The target is a YdhG-like domain-containing protein from Bacillota.

Target sequence: MMKTEFKSVDQYIENCPPEQQAVLREVRKIIHDTIPEAQEKISYDMPTFELFGGNVIHFAANKAHLGIYPGAAAIVAFAEKLSVYKTTKGAIQIPYTEPLPKQLIEEITEFCAHEREEKYKNKKR

Starting nanobody, numbered sequentially along the chain: EVQLVESGGGLVQAGGSLRLSCVASGITISDDFVAWYRQPPGNERDWVATIIDENTRYADSVKGRFTVSRDNAKNTLYLQMNSLEPEDTATYYCWDYDDDIWGQGTLVTVSS

A model of the two together, with the target as the first chain:
């Protein structure tokens, strides 16, 4: 098990600058409402949603942007819809000056949850 | 073929400095979410430092002593470690979130 600096998503958010806390609570709510069965934890020192004992999606506060970390398959699958944002191979960068794209985050979260479930089913076989 | 390779570990006296390197091959780590972790002997792997784009973060235990950086031209992540203490003794790993890969580790031993 990896040792983490924060024990919970609540603690993580409370340690962020106040101006970032609203957007962090907003993305947390969007993801939670999309996959309400998921467990929250801290993984890789980031807020994380977990299903079937594995990570589904992460988010984190950065200096100038909210980071969403759905993994490379999601970035590829949603490349066209993500064209208005800066992305890396596995991450989405949403400037704090822009509103969160709620529907897109919901779609990506559903994709990641489905992938996690499929990996779990294949492992059971 | 795809790998991260750490180097620069070794034996150093308390108060000394080391610079660790993590060289990527088969992938590009420019602008990736990359991090250093360390595993003290007999313990779990601890987060040390993260660099995402231009942003850096540090564990409280190393803040002010360690500096993470990267050289995109060399496809290399660095960890500059100053004012080393025996408690910094660990195997140090680099990790690339975007490609979900770890290096093999480089051992740092700090003697009193």
């Amino acid at each position: 098990m990896m040792k983490t600096e924060f024990k919970s998503v609540d603690q993580y958010i409370e340690n962020c600058p106040p101006e970032q806390q609203a957007v962090l609570r907003e993305v947390r709510k969007i993801i939670h409402d999309t996959i309400p069965e998921a467990q929250e934890k801290i993984s890789y020192d980031m807020p994380t949603f977990e299903l079937f004992g594995g990570n589904v999606i992460h988010f984190a506060a950065n200096k100038a942007h909210l980071g969403i970390y759905p993994g490379a398959a999601a970035i590829v699958a949603f490349a066209e819809k993500l064209s208005v944002y800066k992305t890396t191979k596995g991450a989405i960068q949403i400037p704090y000056t822009e509103p969160l794209p709620k529907q897109l985050i919901e779609e990506i979260t559903e994709f990641c949850a489905h992938e996690r479930e499929e990996k779990y089913k294949n492992k059971k076989r | 073929e795809v790998q991260l390779v750490e180097s620069g570990g070794g034996l150093v006296q308390a108060g000394g400095s080391l610079r660790l390197s993590c060289v990527a091959s088969g992938i590009t780590i420019s602008d990736d979410f990359v991090a250093w972790y360390r595993q003290p002997p007999g313990n779990e792997r601890d987060w040390v430092a993260t660099i995402i784009d231009e942003n850096t973060r540090y564990a409280d235990s190393v803040k002010g002593r360690f500096t993470v950086s990267r050289d995109n031209a060399k496809n290399t992540l660095y960890l500059q470690m100053n004012s080393l203490e025996p408690e910094d003794t660990a195997t140090y790993y680099c990790w690339d979130y975007d490609d979900d890969i770890w290096g093999q580790g480089t051992l740092v031993t700090v003697s009193s």

All structures and binding effects here are computed estimates, untested by experiment.

The first variant changes the nanobody's Phe33 to Ser in CDR1 and Ile52 to Ser in CDR2. The original side chains rest against target Met46 and Tyr69, respectively. With the binder modified this way, predicted affinity falls sharply. No reliable binding pose emerges, probably because serine is too small and polar to replace one or both hydrophobic contacts.

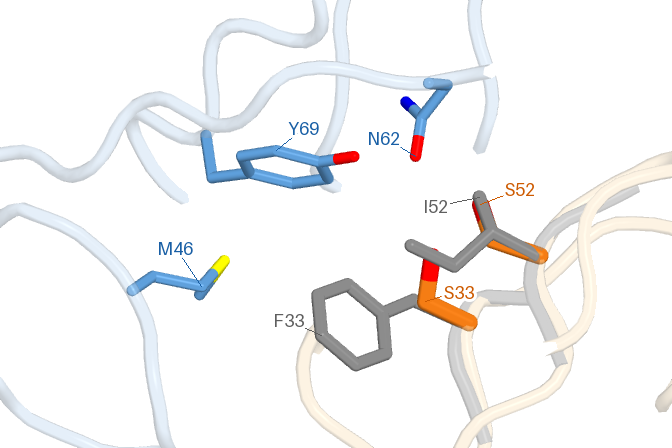
Phe33 to Ser and Ile52 to Ser on the earlier pose near target Met46 and Tyr69, with old side chains gray, new ones orange and target residues blue. Each close-up shows one of several predicted models, with close polar atoms joined by dashes; the description keeps to bonds found in a majority of the models.

Next come Thr28 to Tyr in CDR1 and Asp99 to Ser in CDR3. Both original residues engage target Lys89, through a backbone hydrogen bond and a salt bridge, respectively. Against the starting baseline, the pair lowers predicted affinity. The pose is uncertain, and losing the negative charge is a plausible cause, though the bulky tyrosine could contribute.

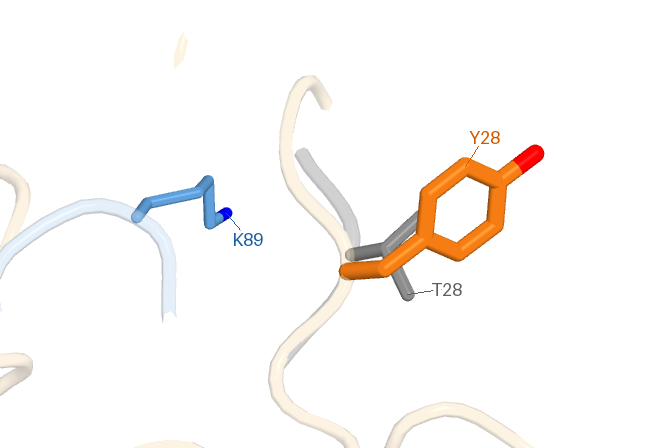
Thr28 to Tyr on the earlier pose, with target Lys89.

Another variant takes Phe33 to Trp and Val34 to Leu. Phe33 touches target Met46, while its CDR1 neighbor has no persistent contact. When these are introduced, predicted binding improves, and this becomes the baseline. Trp33 reaches target Tyr44, Met46, His58 and Tyr69, although Arg57 loses a hydrogen bond to the backbone of target Asp45. Leu34 stays off the target. The broader ring might help, but so might an indirect effect of the leucine.

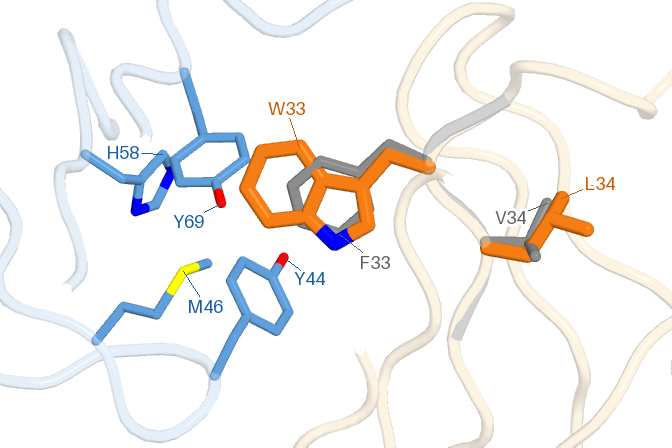
Phe33 to Trp and Val34 to Leu, with the old binder overlaid on the new pose beside target Tyr44, Met46, His58 and Tyr69.

Now take Asp32 to Asn and Arg57 to Lys. In CDR1, Asp32 forms a salt bridge with target Lys89. In CDR2, Arg57 lies against target Asp45 and Met46 and hydrogen-bonds to target Asn62. Following these substitutions, the modeled complex shows severely impaired binding, with no dependable pose. Lysine keeps its predecessor's charge and asparagine does not, making the salt bridge the likelier problem.

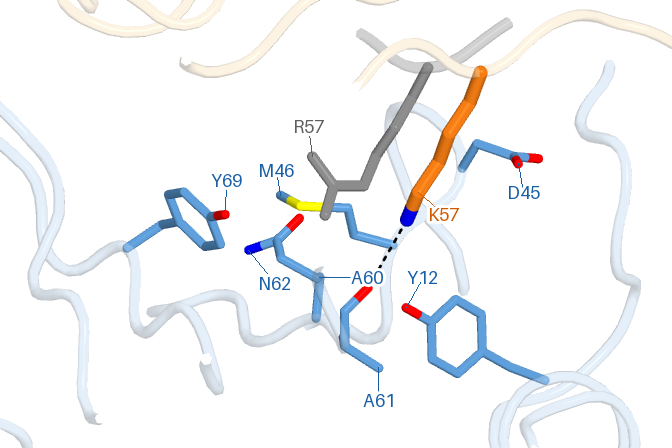
Arg57 to Lys, with target Asp45, Met46 and Asn62.

Thr28 to Leu is then paired with Tyr58 to Leu in CDR2. In the baseline, these residues only graze target Lys89 and Asp45, respectively. Predicted affinity afterward stands far below the baseline's, and the pose is unresolved. Such slight contacts don't explain the drop.

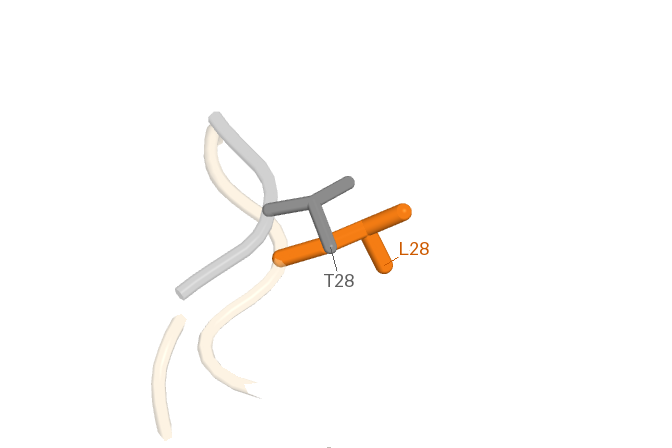
Thr28 to Leu, with no target residue close enough to draw.

In CDR3, a variant combines Tyr97 to Arg with Asp98 to Phe. Tyr97 now has no consistent contact, and Asp98 sits against target Lys89. What the pair produces is weaker predicted binding, without a clear pose. Removing an acid and adding a base may both be unfavorable near that lysine.

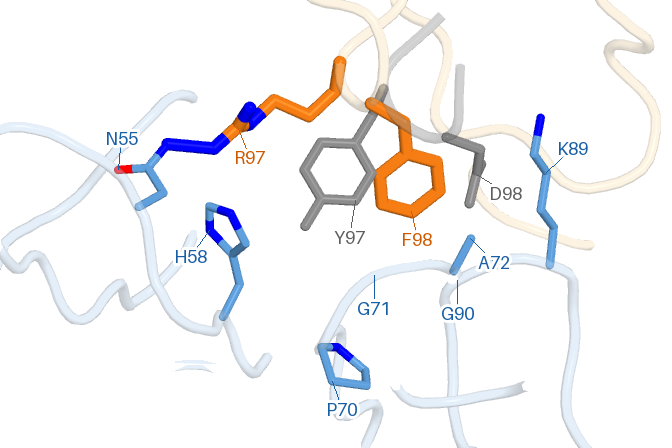
Tyr97 to Arg and Asp98 to Phe, with target His58, Lys89 and Gly90.

Arg57 to Lys returns, this time with Thr56 to Glu. Thr56 makes no regular contact, while Arg57 meets target Asp45, Met46 and Asn62. Through these substitutions, predicted affinity rises, and both are carried forward. Lys57 keeps the first two contacts, and Glu56 makes none. Asp53 gains a hydrogen bond to target Asn62 and contact with target His65, while Trp47, Asn55 and Asp60 each lose a contact. CDR2 may be settling differently, though neither substitution can be credited alone. That Lys57 is tolerated here points further to Asn32 as the earlier problem.

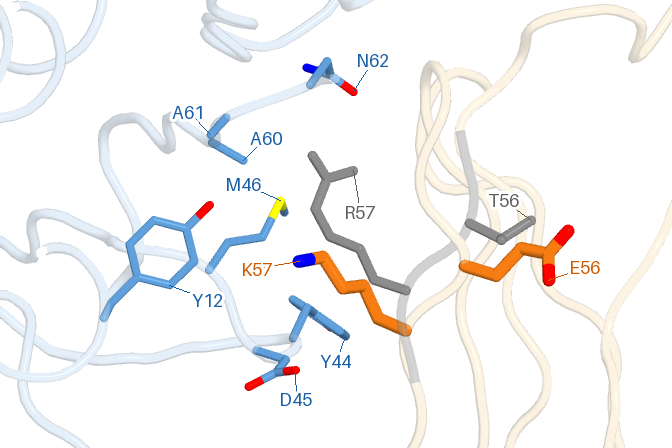
Thr56 to Glu and Arg57 to Lys, with target Asp45, Met46 and Asn62.

Asp53 to Ser alters a CDR2 residue that hydrogen-bonds to target Asn62, His65, Tyr69 and Gln93. Relative to the new baseline, it greatly lowers predicted affinity. No trustworthy pose remains. A short hydroxyl side chain probably cannot stand in for a carboxylate at the center of this network.

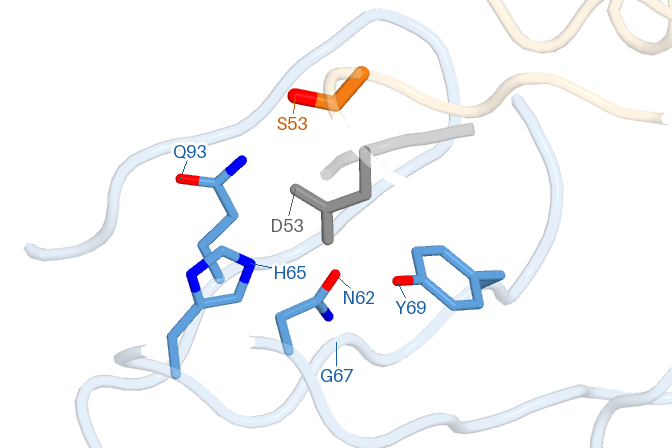
Asp53 to Ser on the earlier pose, with target Asn62, His65, Tyr69 and Gln93.

Next door is Glu54 to Asp. The glutamate touches target Asn62 and His65, with hydrogen bonds involving backbone atoms to target Asn62 and Lys63. When it is shortened, predicted binding declines steeply. Asp54 holds no lasting contact, Asp53 loses some packing, and framework Tyr37 loses its packing against target Tyr44. Since the charge is unchanged, reach or loop geometry seems to matter.

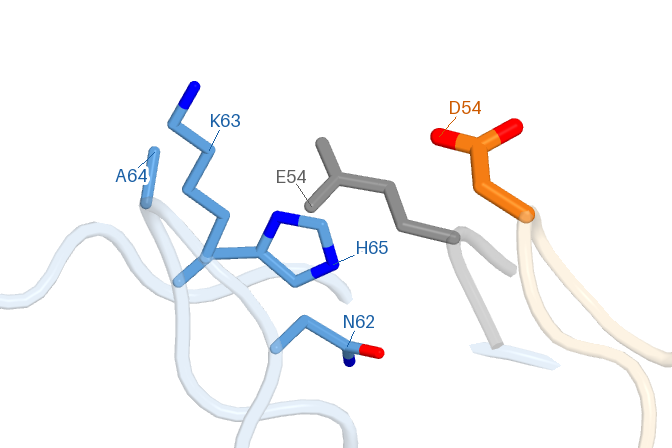
Glu54 to Asp, with target Asn62, Lys63 and His65.

The next variant joins Ile52 to Phe with Asp98 to Arg. The original residues contact target Tyr69 and Lys89, respectively. Following the exchange, the complex shows badly impaired binding in the prediction, and no convincing pose. The ring may crowd the tyrosine, the arginine may repel the lysine, or both.

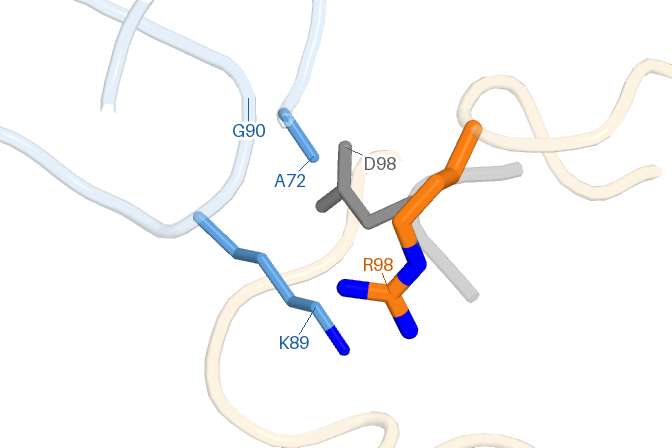
Asp98 to Arg, with target Ala72, Lys89 and Gly90.

Asp32 to Leu, made alone, replaces a residue that both touches target Lys89 and pairs with its charge. Expected affinity stands far below the baseline's, and the binder cannot be placed reliably. Leucine has a similar branched shape but no charge, which suggests that the salt bridge matters.

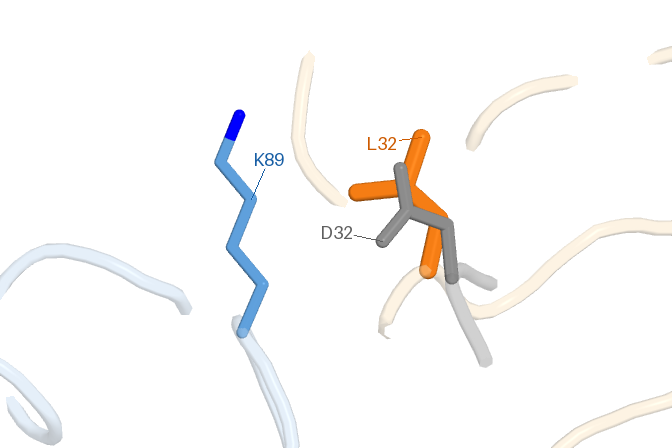
Asp32 to Leu, with target Lys89.

Asp32 to Tyr puts an aromatic ring at the same salt-bridging position. The result is weaker predicted binding, though the loss is smaller than with leucine. Tyr32 still lies against target Lys89, and Asp31 gains a backbone-to-backbone hydrogen bond with that lysine as Thr28 loses its own bond to it. These contacts may partly make up for the missing charge.

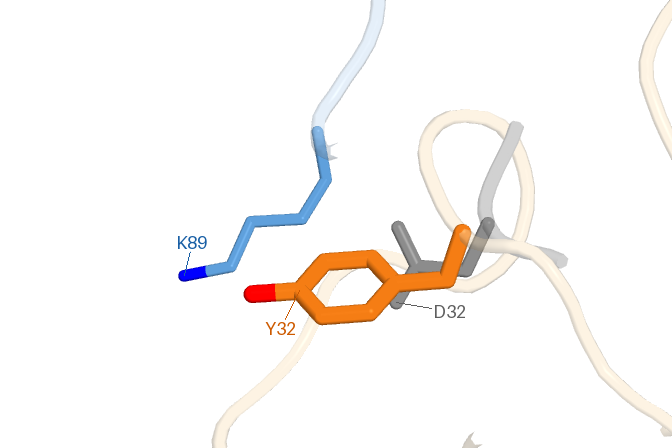
Asp32 to Tyr, with target Lys89.

Trp33 to Phe restores the starting residue where tryptophan now touches target Tyr44, Met46 and His58. With this modification, predicted affinity holds about steady, and the baseline keeps Trp33. Phe33 retains the first two contacts, while Tyr97 picks up a hydrogen bond to target His58. Either ring apparently serves in this background, so the earlier gain cannot simply be assigned to tryptophan.

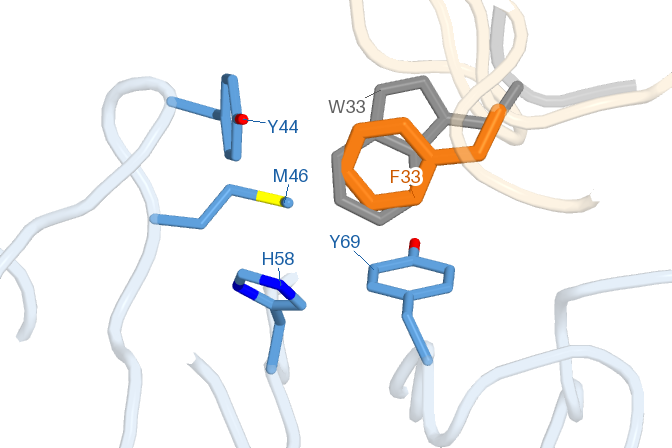
Trp33 to Phe, with target Tyr44, Met46, His58 and Tyr69.

Asp53 to Ile revisits the residue bonded to target Asn62, His65, Tyr69 and Gln93. Compared with the baseline, it lowers predicted affinity drastically and leaves the pose undetermined. Isoleucine offers bulk but no side-chain hydrogen bonds. Together with the serine result, this suggests the site needs the carboxylate.

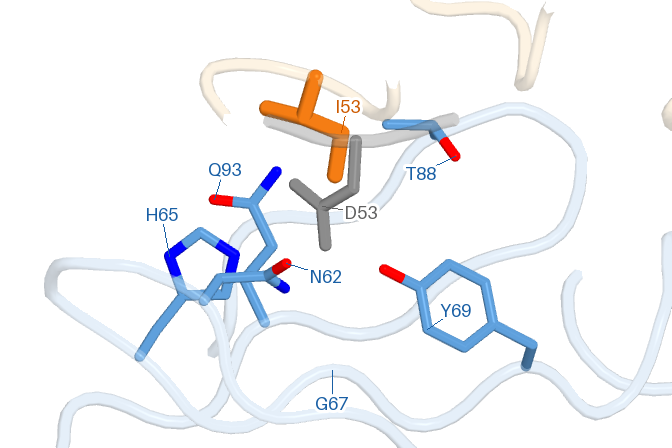
Asp53 to Ile, with target Asn62, His65, Tyr69 and Gln93.

Asp32 to Glu and Asn55 to Gln each add one methylene. Asp32 pairs with target Lys89, and Asn55 in CDR2 hydrogen-bonds to target Asn62. When both are introduced, predicted binding declines sharply. The pose shifts: Glu32 only brushes the lysine, and Gln55 touches the asparagine without the bond. Framework Tyr37 and Trp47 lose interactions with target Tyr44, while framework contacts appear with target Met2, Lys3 and Asp45. One or both longer side chains probably disturb the fit.

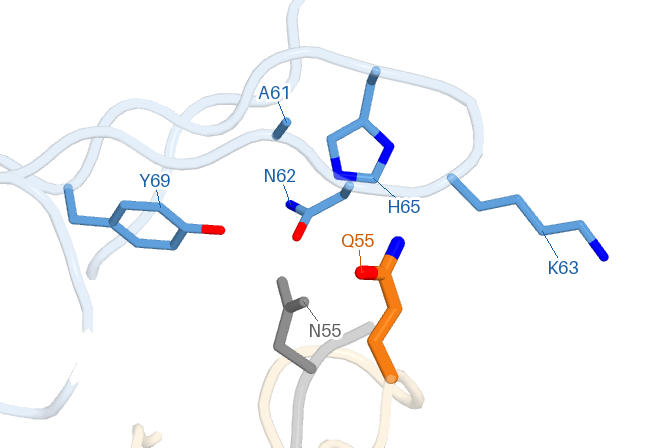
Asn55 to Gln, with target Ala61, Asn62 and His65.

Then come Ile52 to Thr and Asp99 to Glu, at a contact with target Tyr69 and a salt bridge with target Lys89, respectively. Following these substitutions, modeled binding is heavily impaired, with no credible pose. Threonine offers less hydrophobic surface and glutamate may misplace the charge, but their effects cannot be separated.

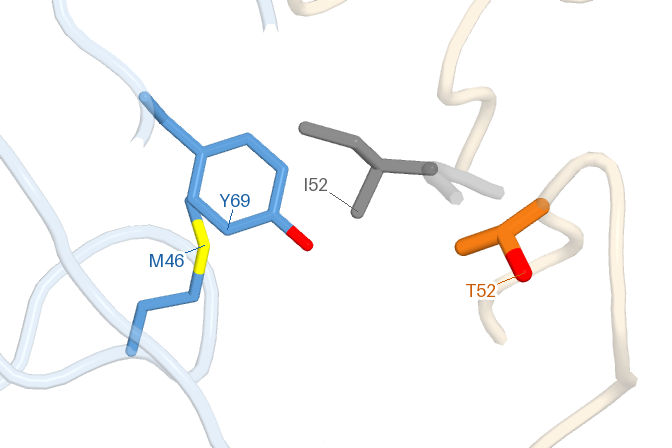
Ile52 to Thr, with target Met46 and Tyr69.

Asn55 to Leu, on its own, changes the side chain that hydrogen-bonds to target Asn62. Predicted affinity stands far above the baseline's, and the substitution is kept. Leu55 nestles against that asparagine, and Lys57 gains a salt bridge and a hydrogen bond to the backbone of target Asp45. Asp53 and Glu54 give up some contacts. Leucine is close to asparagine in shape, so it may fit the same space while costing less to strip of water, letting the loop seat Lys57 better.

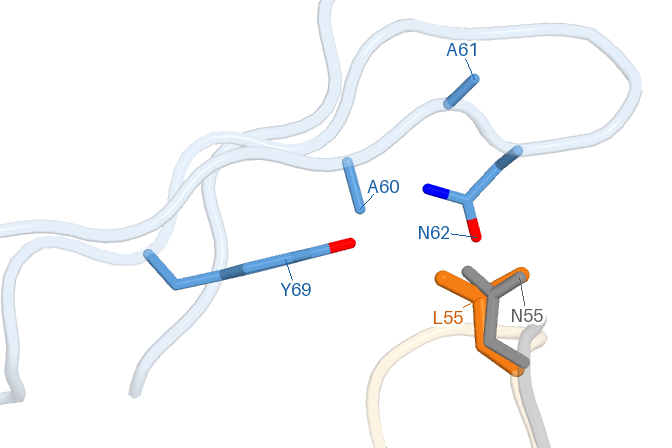
Asn55 to Leu, with target Ala60, Ala61, Asn62 and Tyr69.

In CDR1, Asp31 to Thr is combined with Trp33 to Tyr. Asp31 touches target Thr88, and Trp33 covers target Tyr44, Met46 and His58. What the pair produces is much weaker predicted binding. The pose moves, Thr31 loses contact, and Tyr33 retains only target Tyr44. Ile52 also parts from target Met46, and Lys57 loses its salt bridge. Since phenylalanine was tolerated at position 33, the added hydroxyl may be a poor fit, though Thr31 could equally be responsible.

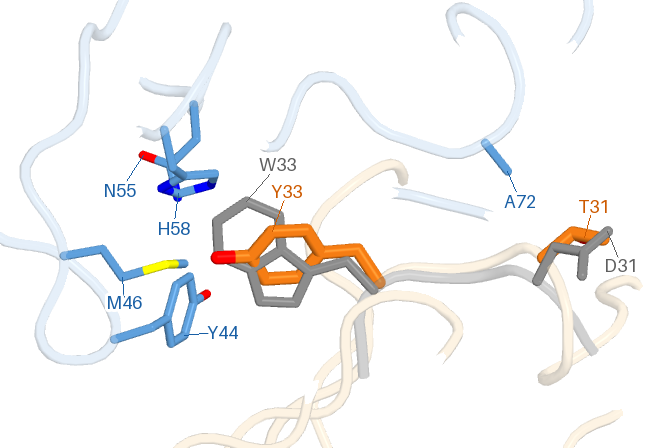
Asp31 to Thr and Trp33 to Tyr, with the old binder overlaid on the new pose beside target Tyr44, Met46 and His58.

The best design carries Phe33 to Trp, Val34 to Leu, Asn55 to Leu, Thr56 to Glu and Arg57 to Lys. It is predicted to bind far better than the starting nanobody, with a confidently modeled interface.

Final sequence: EVQLVESGGGLVQAGGSLRLSCVASGITISDDWLAWYRQPPGNERDWVATIIDELEKYADSVKGRFTVSRDNAKNTLYLQMNSLEPEDTATYYCWDYDDDIWGQGTLVTVSS

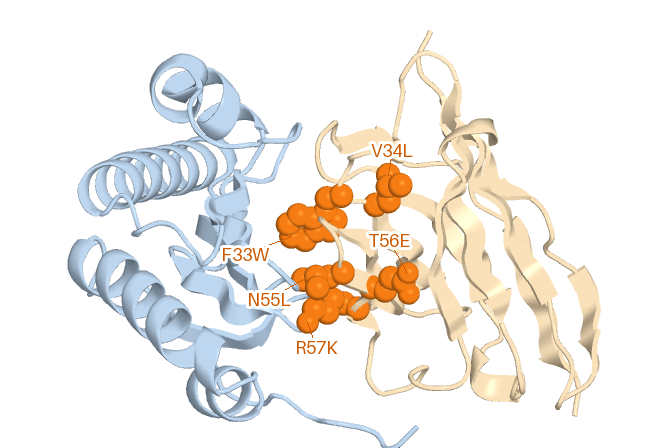
The final complex, with the target pale blue, the binder pale orange and side chains that differ from the start as orange spheres.

Against this target, the predictions favor hydrophobic cover over the target's Tyr44, Met46 and Tyr69. The binder supplies it with Trp or Phe at 33, Ile52, and framework Tyr37 and Trp47. In CDR2, they favor Asp53 for hydrogen bonds to target Asn62, His65, Tyr69 and Gln93, the longer Glu at 54, and nonpolar Leu55 against target Asn62. Lys57 supplies a positive partner for target Asp45. Around target Lys89, they favor short acidic side chains, most clearly Asp32, supported by Asp98 and Asp99.

The predictions argue against removing the charge at 32 or 53, or shortening Glu54. Replacing Ile52, putting Ser or Tyr at 33, and altering the CDR3 aspartates also look risky, although those changes were only tried in pairs. Even substitutions that preserve charge deserve caution, because side-chain length appears to matter on this surface.